The target is a tyrosine-specific protein phosphatase domain-containing protein from an unclassified Paenibacillus.

Target sequence, possibly one domain of the protein: MSFMASGEFDKMGKPGDVLTAANRDMVDSPSAYVKLFDMMLDPASAALVQHCTAGKDRTGLGSALMLLTLGVPKESVMQDFLLSNKYREAYNKAAVDAMVKQFNLTDENAIEVIKALMDVRPEYINAAFDEMAKKYGSIQGFLEKGLGLSKDEQAKLKRMYLE

Starting binder, a 92-residue minibinder: GNYESLDARVIGKNYKDVIRRLRRVEDRLREINRQLREARGDKERIKEVIREFERAMREAGIPVLNFDEDEDYYPEGGPIEINIPVRPVRRQ

Predicted structure:
Amino acid sequence: MSFMASGEFDKMGKPGDVLTAANRDMVDSPSAYVKLFDMMLDPASAALVQHCTAGKDRTGLGSALMLLTLGVPKESVMQDFLLSNKYREAYNKAAVDAMVKQFNLTDENAIEVIKALMDVRPEYINAAFDEMAKKYGSIQGFLEKGLGLSKDEQAKLKRMYLE
Amino acid sequence: GNYESLDARVIGKNYKDVIRRLRRVEDRLREINRQLREARGDKERIKEVIREFERAMREAGIPVLNFDEDEDYYPEGGPIEINIPVRPVRRQ
Repeated sequence: MSFMASGEFDKMGKPGDVLTAANRDMVDSPSAYVKLFDMMLDPASAALVQHCTAGKDRTGLGSALMLLTLGVPKESVMQDFLLSNKYREAYNKAAVDAMVKQFNLTDENAIEVIKALMDVRPEYINAAFDEMAKKYGSIQGFLEKGLGLSKDEQAKLKRMYLE
Repeated sequence: GNYESLDARVIGKNYKDVIRRLRRVEDRLREINRQLREARGDKERIKEVIREFERAMREAGIPVLNFDEDEDYYPEGGPIEINIPVRPVRRQ
């Protein structure tokens, strides 16, 4: 993030590298998602809200994990993840345009890096899924071993949220 | 300034119940969005407005998970985007 503040976009790798790596890191350090599921399992809670000020990626993965535990097919989870682009379209365009002007960018790679930071892209969440498979054998393995979310707890969540 | 907005997502055991709860704080959420726009560039005011958002959610019975442990990184006064990404409970 310091490279973005200083305008050193060439040090941020290829377009999408930053958020692809960030999604892997969320899998590697998953404590916030452990807390997310603890809150979902609480029978006194009718709902919960998750938020982050730095963007859409941590909440996006959180929503994806919630949907997966409820049995939503991975393809539908991907479509839900990508909906942020539609809802943020005008905001993202304005943000990209402003940064291009602020830093007087003419370098096509730098502009594409900025666009990728504002978007959600399939490679971001797929990097998280790949990291789950690498470290835990599967998405299910990550839920059970990485998050400590037992099959019984997953069945409980389905009963609580799906009828 | 930063070109980011608060991304807030709500999930609940019953879609109609979630909507009902959000409606109870609807006017507060509109005012929160207005205050966030006015607070652009004022990090301490932004923090106050986000705390008010969290209070509104809790008063509606919606517990809050805030992913940001770094309180120095707050949005530049954009609208709060509330997503209900799933209707996990279907009434038959």

Every structure and binding outcome here is a computed prediction, and none has been measured.

## Trial 1: P63→A

The binder's P63 lies in its second strand, resting against target S45 and pairing backbone to backbone with target V49. Model output for P63→A: improved binding to the target.

Alanine keeps the V49 pairing, adds a backbone hydrogen bond with target A47 and touches target L48. Proline has no amide hydrogen to donate, so replacing it probably lets the strand pair more fully. A63 is carried forward.

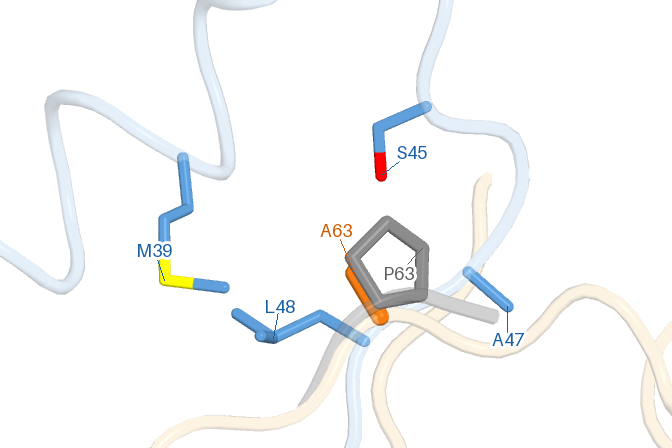
P63→A near target M39, S45, A47 and L48, with the old side chain in gray, the new one in orange and target residues in blue. Dashes in these pictures mark polar contacts in a single prediction; the text follows the consensus of the predictions, so the two can differ.

## Trial 2: R87→I

The binder's loop residue R87 forms a salt bridge with target D80. So, the R87→I variant versus the running best: the variant is predicted to bind tighter.

Isoleucine settles against target S63, M66 and L67, while the binder's R9 takes over the bridge to D80. The likely benefit is that a largely nonpolar patch gets covered and the acid still has a partner. I87 is kept.

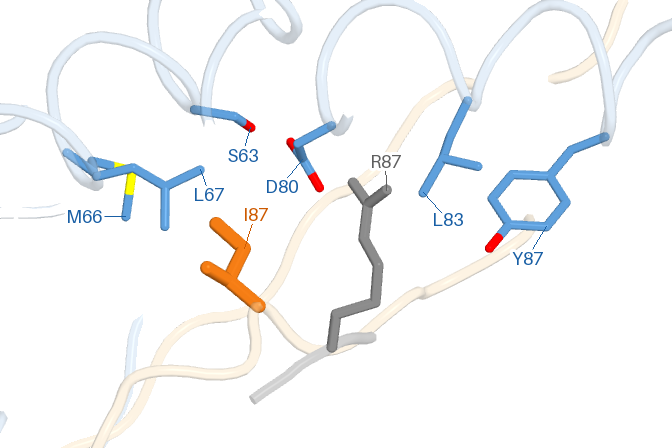
R87→I with target S63, M66, L67 and D80.

## Trial 3: D7→N

In the binder's first strand, D7 pairs with the backbone of target C52, leans on target K56 and hydrogen-bonds through its own backbone to target T59. Judged against the running best, the D7→N variant's predicted hold on the target is looser.

Asparagine trades these contacts for one with target G55. Removing a negative charge near K56 may unsettle the strand in this version of the binder. The running best keeps D7.

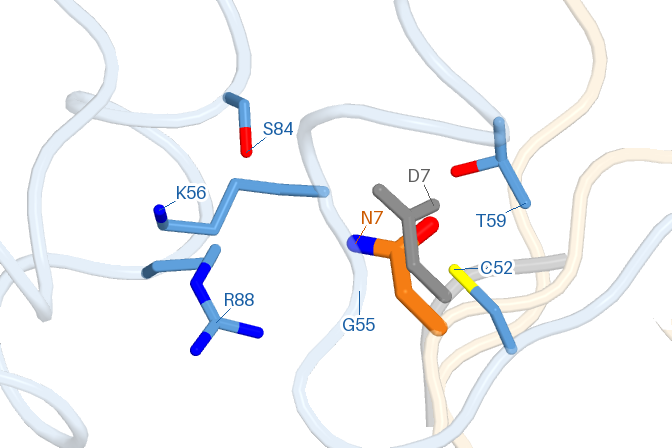
D7→N with target C52, G55, K56 and T59.

## Trial 4: K13→R

Just past the binder's first strand, K13 hydrogen-bonds to the backbone of target D42, P43 and S45, pairs with A46 and lies against M160 and Y161. Upon K13→R, the complex with the target is predicted to form about as readily.

Arginine retains all of this except the D42 bond. Either long, positive side chain seems able to serve these backbone carbonyls. The mutation is not adopted.

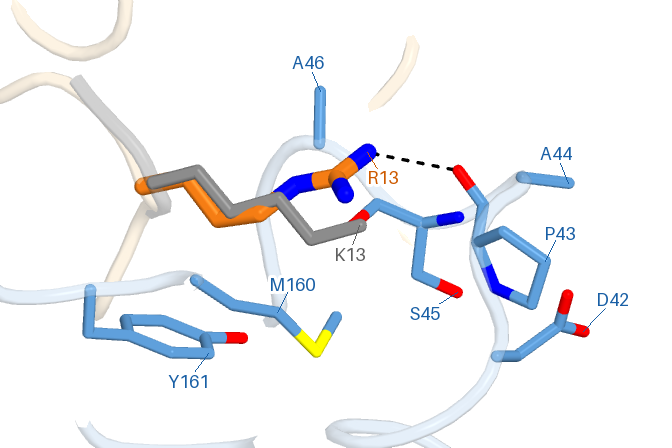
K13→R with target D42, P43, S45, A46, M160 and Y161.

## Trial 5: A8→L

The binder's A8, in the first strand, only grazes target V49, Q50 and H51. If A8→L is engineered into this binder, the target is expected to find it a far looser partner.

Leucine reaches target H51, but distant contacts disappear, including binder I87 with target L67 and binder V89 with target L162. The extra bulk may disturb how the binder seats, though the contacts do not fully explain so large a drop. A8 stays.

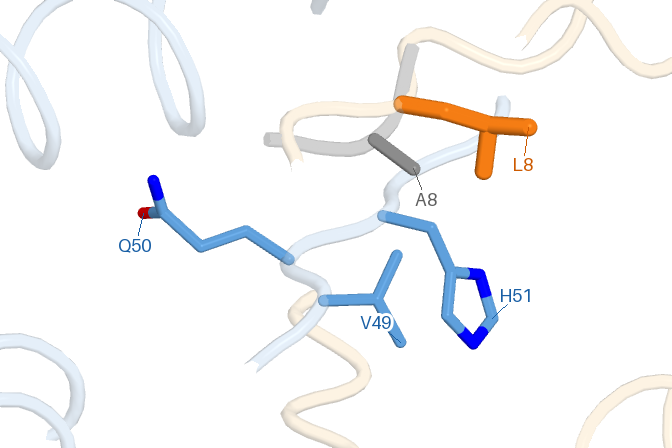
A8→L with target V49, Q50 and H51.

## Trial 6: D7→T

Binder D7, with its contacts to target C52, K56 and T59, now becomes threonine. The D7→T variant probably binds the target worse, according to the prediction.

Threonine makes only glancing contacts and loses the C52 pairing. As with asparagine, a neutral replacement on its own seems to seat this stretch of strand less well. D7 is retained.

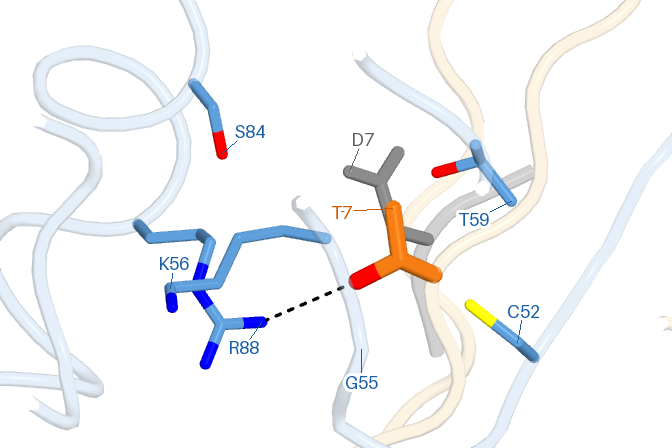
D7→T with target C52, G55, K56 and T59.

## Trial 7: E4→F/D7→N/K13→R/L65→F

The binder's loop residue E4 has no lasting target contact, while D7 and K13 sit as before. Its second-strand L65 lies against target K35, L36, M39 and Q50 and pairs with V49 and H51. Model output for E4→F/D7→N/K13→R/L65→F: improved binding to the target.

Binder F4 meets target Y91 and M118. F65 keeps the strand pairing and spreads across target A32, K35, L36 and M39. N7 holds the C52 pairing this time, and R13 stays beside target P43, A46, M160 and Y161.

Alone, D7→N was predicted to hurt and K13→R to change little, so added aromatic packing is a plausible explanation. However, neither phenylalanine is tested separately, and the mutations may depend on one another. All four are carried forward.

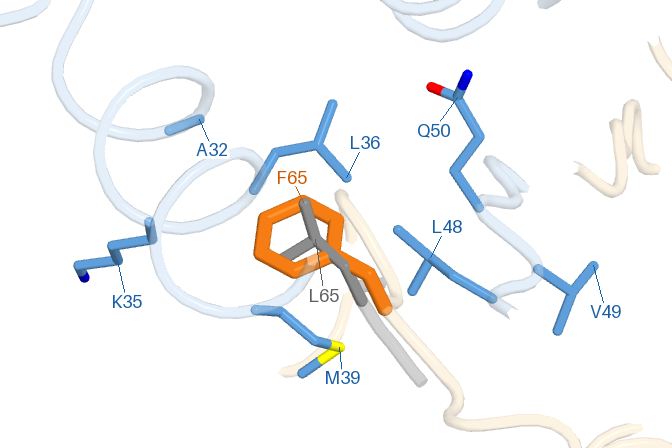
L65→F with target A32, K35, L36 and M39.

## Trial 8: P85→Q

P85, in the binder's third strand, rests on target Y87. So, the P85→Q variant versus the running best: the variant is predicted to bind tighter.

Glutamine preserves the Y87 contact and adds a hydrogen bond to target S84. Its flexible, polar side chain probably suits a surface that offers both a ring and a hydroxyl. Q85 joins the running best.

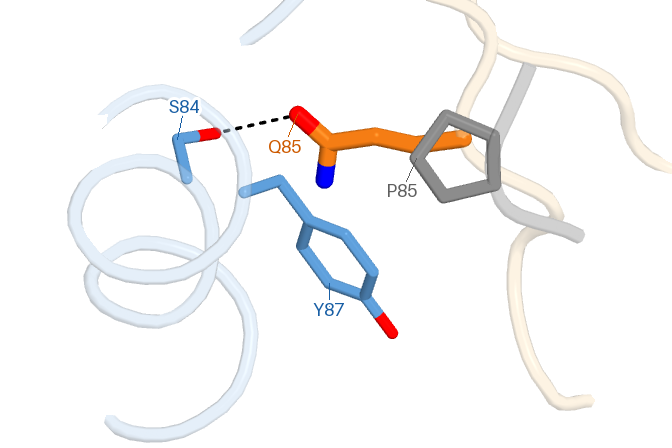
P85→Q with target S84 and Y87.

## Trial 9: E54→I

From the binder's second helix, E54 hydrogen-bonds to target H51. Judged against the running best, the E54→I variant's modelled hold on the target is looser.

Isoleucine hardly reaches H51 and has no polar group to offer it, so the lost hydrogen bond is the likely cost. E54 stays.

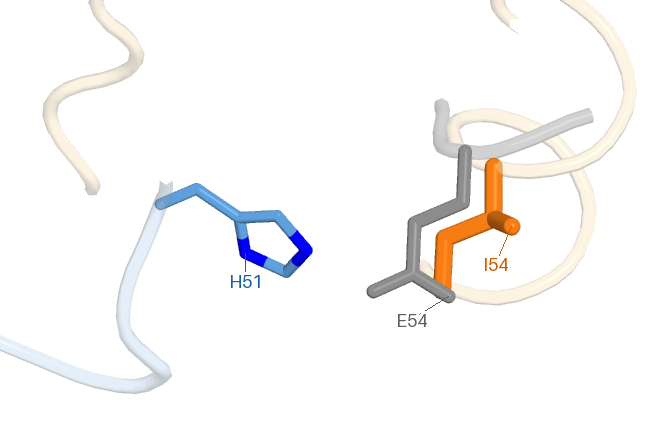
E54→I with target H51.

## Trial 10: Y74→N

The binder's loop residue Y74 lies against target T53. Upon Y74→N, the complex with the target is predicted to form about as readily.

Asparagine finds no stable contact, but the binder's neighbouring Y73 now touches T53, which may compensate. The running best is unchanged.

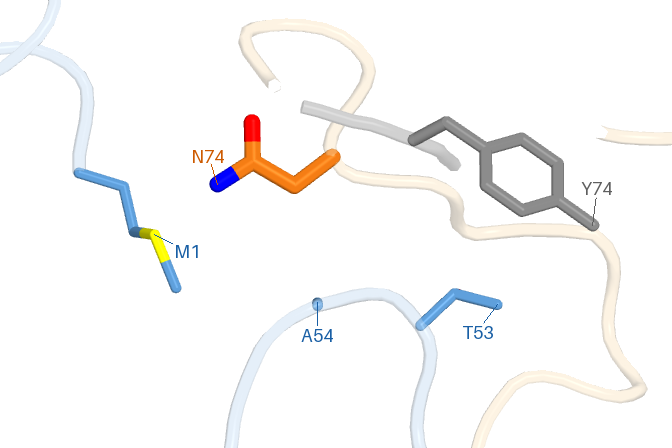
Y74→N with target M1, T53 and A54.

## Trial 11: F65→Y

Binder F65 sits against target K35, L36, M39 and Q50 while pairing with V49 and H51. If F65→Y is engineered into this binder, the target is expected to find it an essentially unchanged partner.

Tyrosine keeps the pairing and most of the packing, and adds a hydrogen bond to the backbone of target A32. A hydroxyl must shed water to make such a bond, which may cancel the benefit. F65 remains.

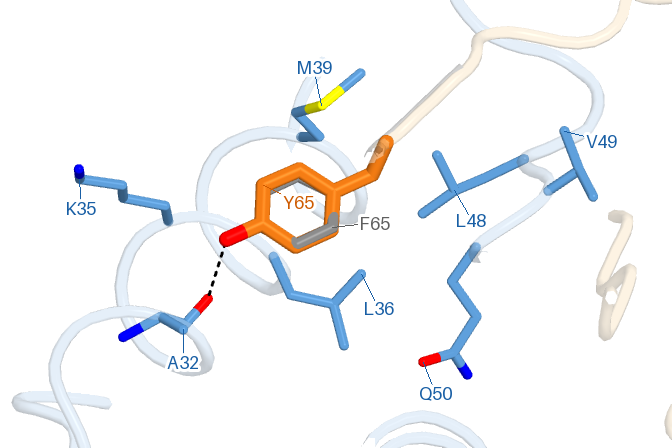
F65→Y with target A32, K35, L36 and M39.

## Trial 12: Y73→N

In the running best, the binder's loop residue Y73 only brushes target T53 and A54. The Y73→N variant probably binds the target about equally, by prediction.

Asparagine likewise skims T53, suggesting that this position carries little of the interface. The mutation is left out.

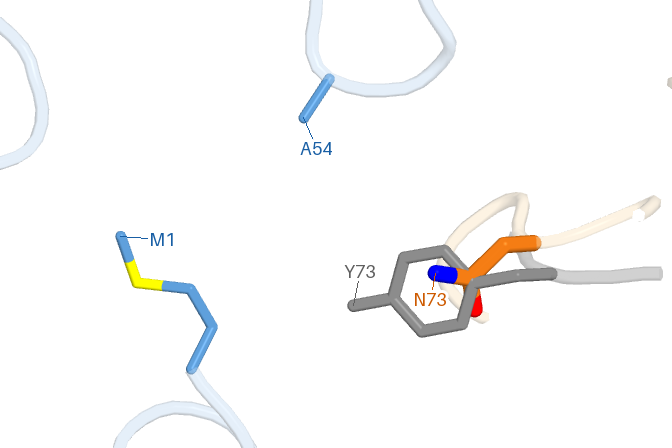
Y73→N with target M1 and A54.

## Trial 13: N7→F/I11→R/I62→F/Y74→M

In the binder's first strand, N7 touches target K56, and I11 pairs with target L48 while nestling among L48, M66 and Y161. In its loops, I62 covers target A47, L48 and V49, and Y74 touches T53. Model output for N7→F/I11→R/I62→F/Y74→M: greatly impaired binding to the target.

The binder shifts position. Its F7 now meets target Y91, F62 loses target L48, and M74 has no settled partner. R11 gives up both pairing and packing for a salt bridge with target D80. Placing a charge in I11's hydrophobic site is a likely culprit, but no single mutation can be blamed. None is kept.

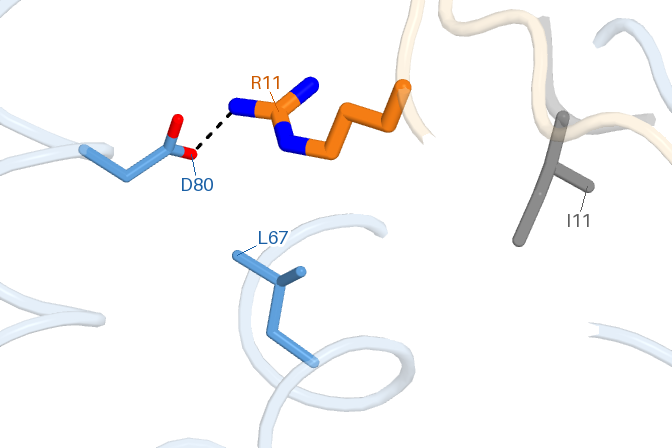
I11→R with target L67 and D80, the old binder laid onto the new pose.

## Trial 14: E81→D

The binder's E81, in the third strand, makes only marginal contact with target Y91. So, the E81→D variant versus the running best: they are predicted to bind about the same.

Aspartate touches Y91 and hydrogen-bonds to it, while binder I80 loses its contact with that ring. The gain and loss may offset each other. E81 stays.

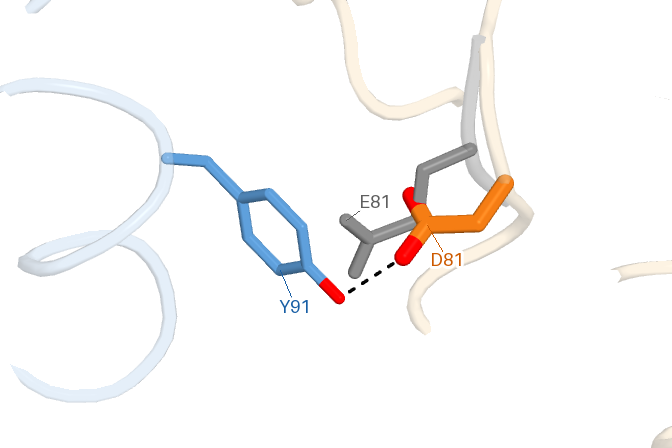
E81→D with target Y91.

## Trial 15: R9→Q/G12→L/V64→I/F67→L

Binder R9 pairs with target Q50, lies against T59, hydrogen-bonds to S63 and S84 and bridges to D80. Binder G12 skims target A46, A47 and Y161, and V64 touches target V49. Binder F67 pairs with target H51 and sits among A32, Y33, Q50, C52, R58 and T59. Judged against the running best, the R9→Q/G12→L/V64→I/F67→L variant's predicted hold on the target is far looser.

The model cannot place this variant reliably, so there are no new contacts to interpret. Losing the arginine's charge, shrinking the well-surrounded phenylalanine or crowding the glycine site could each contribute. The whole set is discarded.

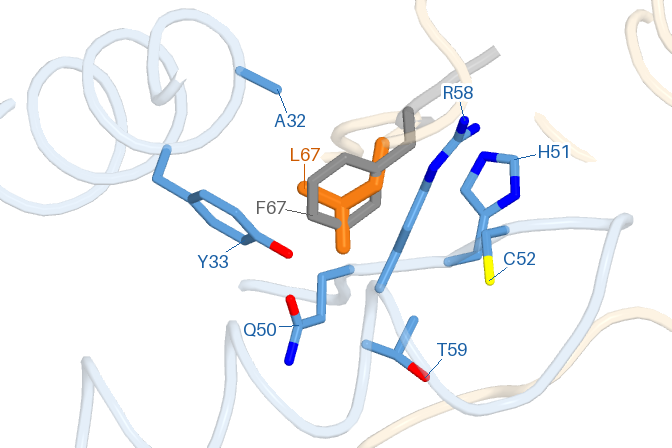
F67→L with target A32, Y33, Q50, H51, C52, R58 and T59.

## Trial 16: G61→F

The binder's G61 lies in the loop before the second strand, just within reach of target A47. Upon G61→F, the complex with the target is predicted to form much less readily.

Phenylalanine also scarcely meets A47, and the contacts do not explain the drop. The loop may need a backbone shape that glycine adopts most easily. G61 is retained.

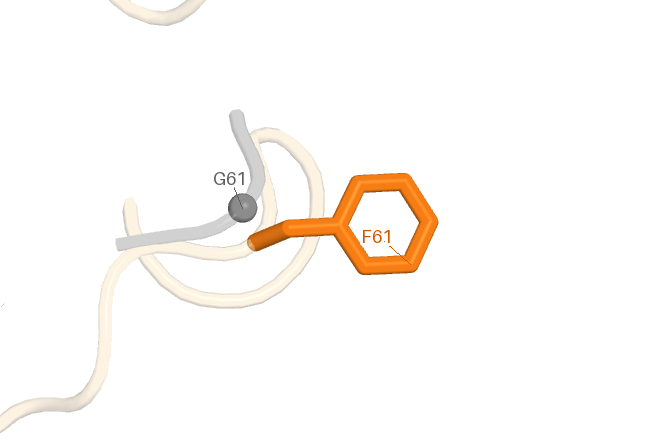
G61→F, with no target residue close enough to be drawn.

## Trial 17: A63→S

Binder A63 touches target M39 and L48 and pairs with A47 and V49. If A63→S is engineered into this binder, the target is expected to find it much the same partner.

Serine preserves all these contacts. Like alanine, it is small and has the amide hydrogen that proline lacks, supporting the idea that backbone pairing matters here. A63 stays.

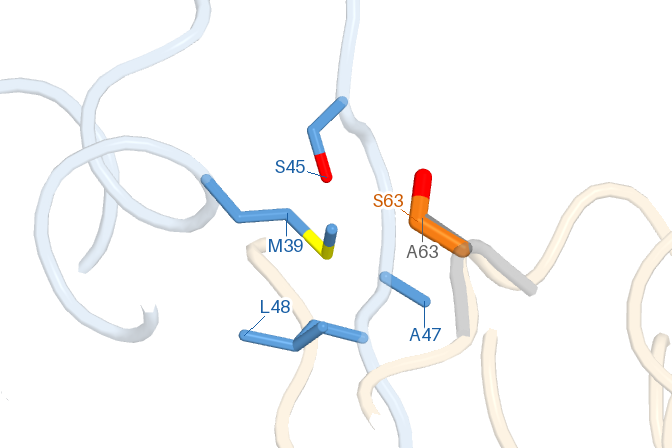
A63→S with target M39, S45, A47 and L48.

## The best design

The overall best comes from trial 8 and carries E4→F/D7→N/K13→R/P63→A/L65→F/P85→Q/R87→I. It has a confidently modelled interface and is predicted to bind far better than the starting binder.

Final sequence: GNYFSLNARVIGRNYKDVIRRLRRVEDRLREINRQLREARGDKERIKEVIREFERAMREAGIAVFNFDEDEDYYPEGGPIEINIQVIPVRRQ

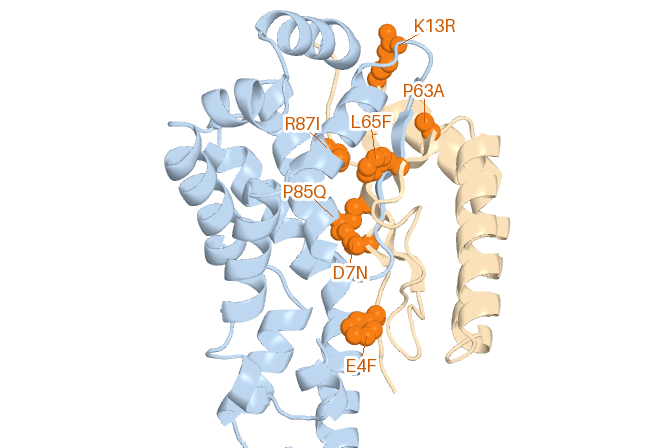
The whole final complex, with the target in pale blue, the binder in pale orange and side chains that differ from the start as orange spheres.

## What this target wants

The predictions favor a binder whose first and second strands both pair with the target's backbone from A47 to H51. Binder positions 9, 11, 63, 65 and 67 carry this pairing, and position 63 does better with alanine or serine than with proline.

Around those strands, the favored designs cover the target with hydrophobic side chains: isoleucine at binder position 11 against L48, M66 and Y161, an aromatic ring at 65 against L36 and M39, phenylalanine at 67 near Y33 and R58, and isoleucine at 87 by S63 and L67. Their polar side chains have specific partners: binder R9 with target D80, E54 with H51, Q85 with S84, and lysine or arginine at 13 with the backbone around target P43. Support for R9, I11 and F67 rests on contacts and combined mutations only.

The predictions disfavor bulk at binder positions 8 and 61, a nonpolar residue at 54, and replacing the aspartate at 7 on its own, although asparagine works there in combination. Positions 73, 74 and 81 tolerate the substitutions tried. Sparse contact is no guarantee of such freedom, since binder A8 and G61 hardly meet the target, yet enlarging either greatly weakens predicted binding.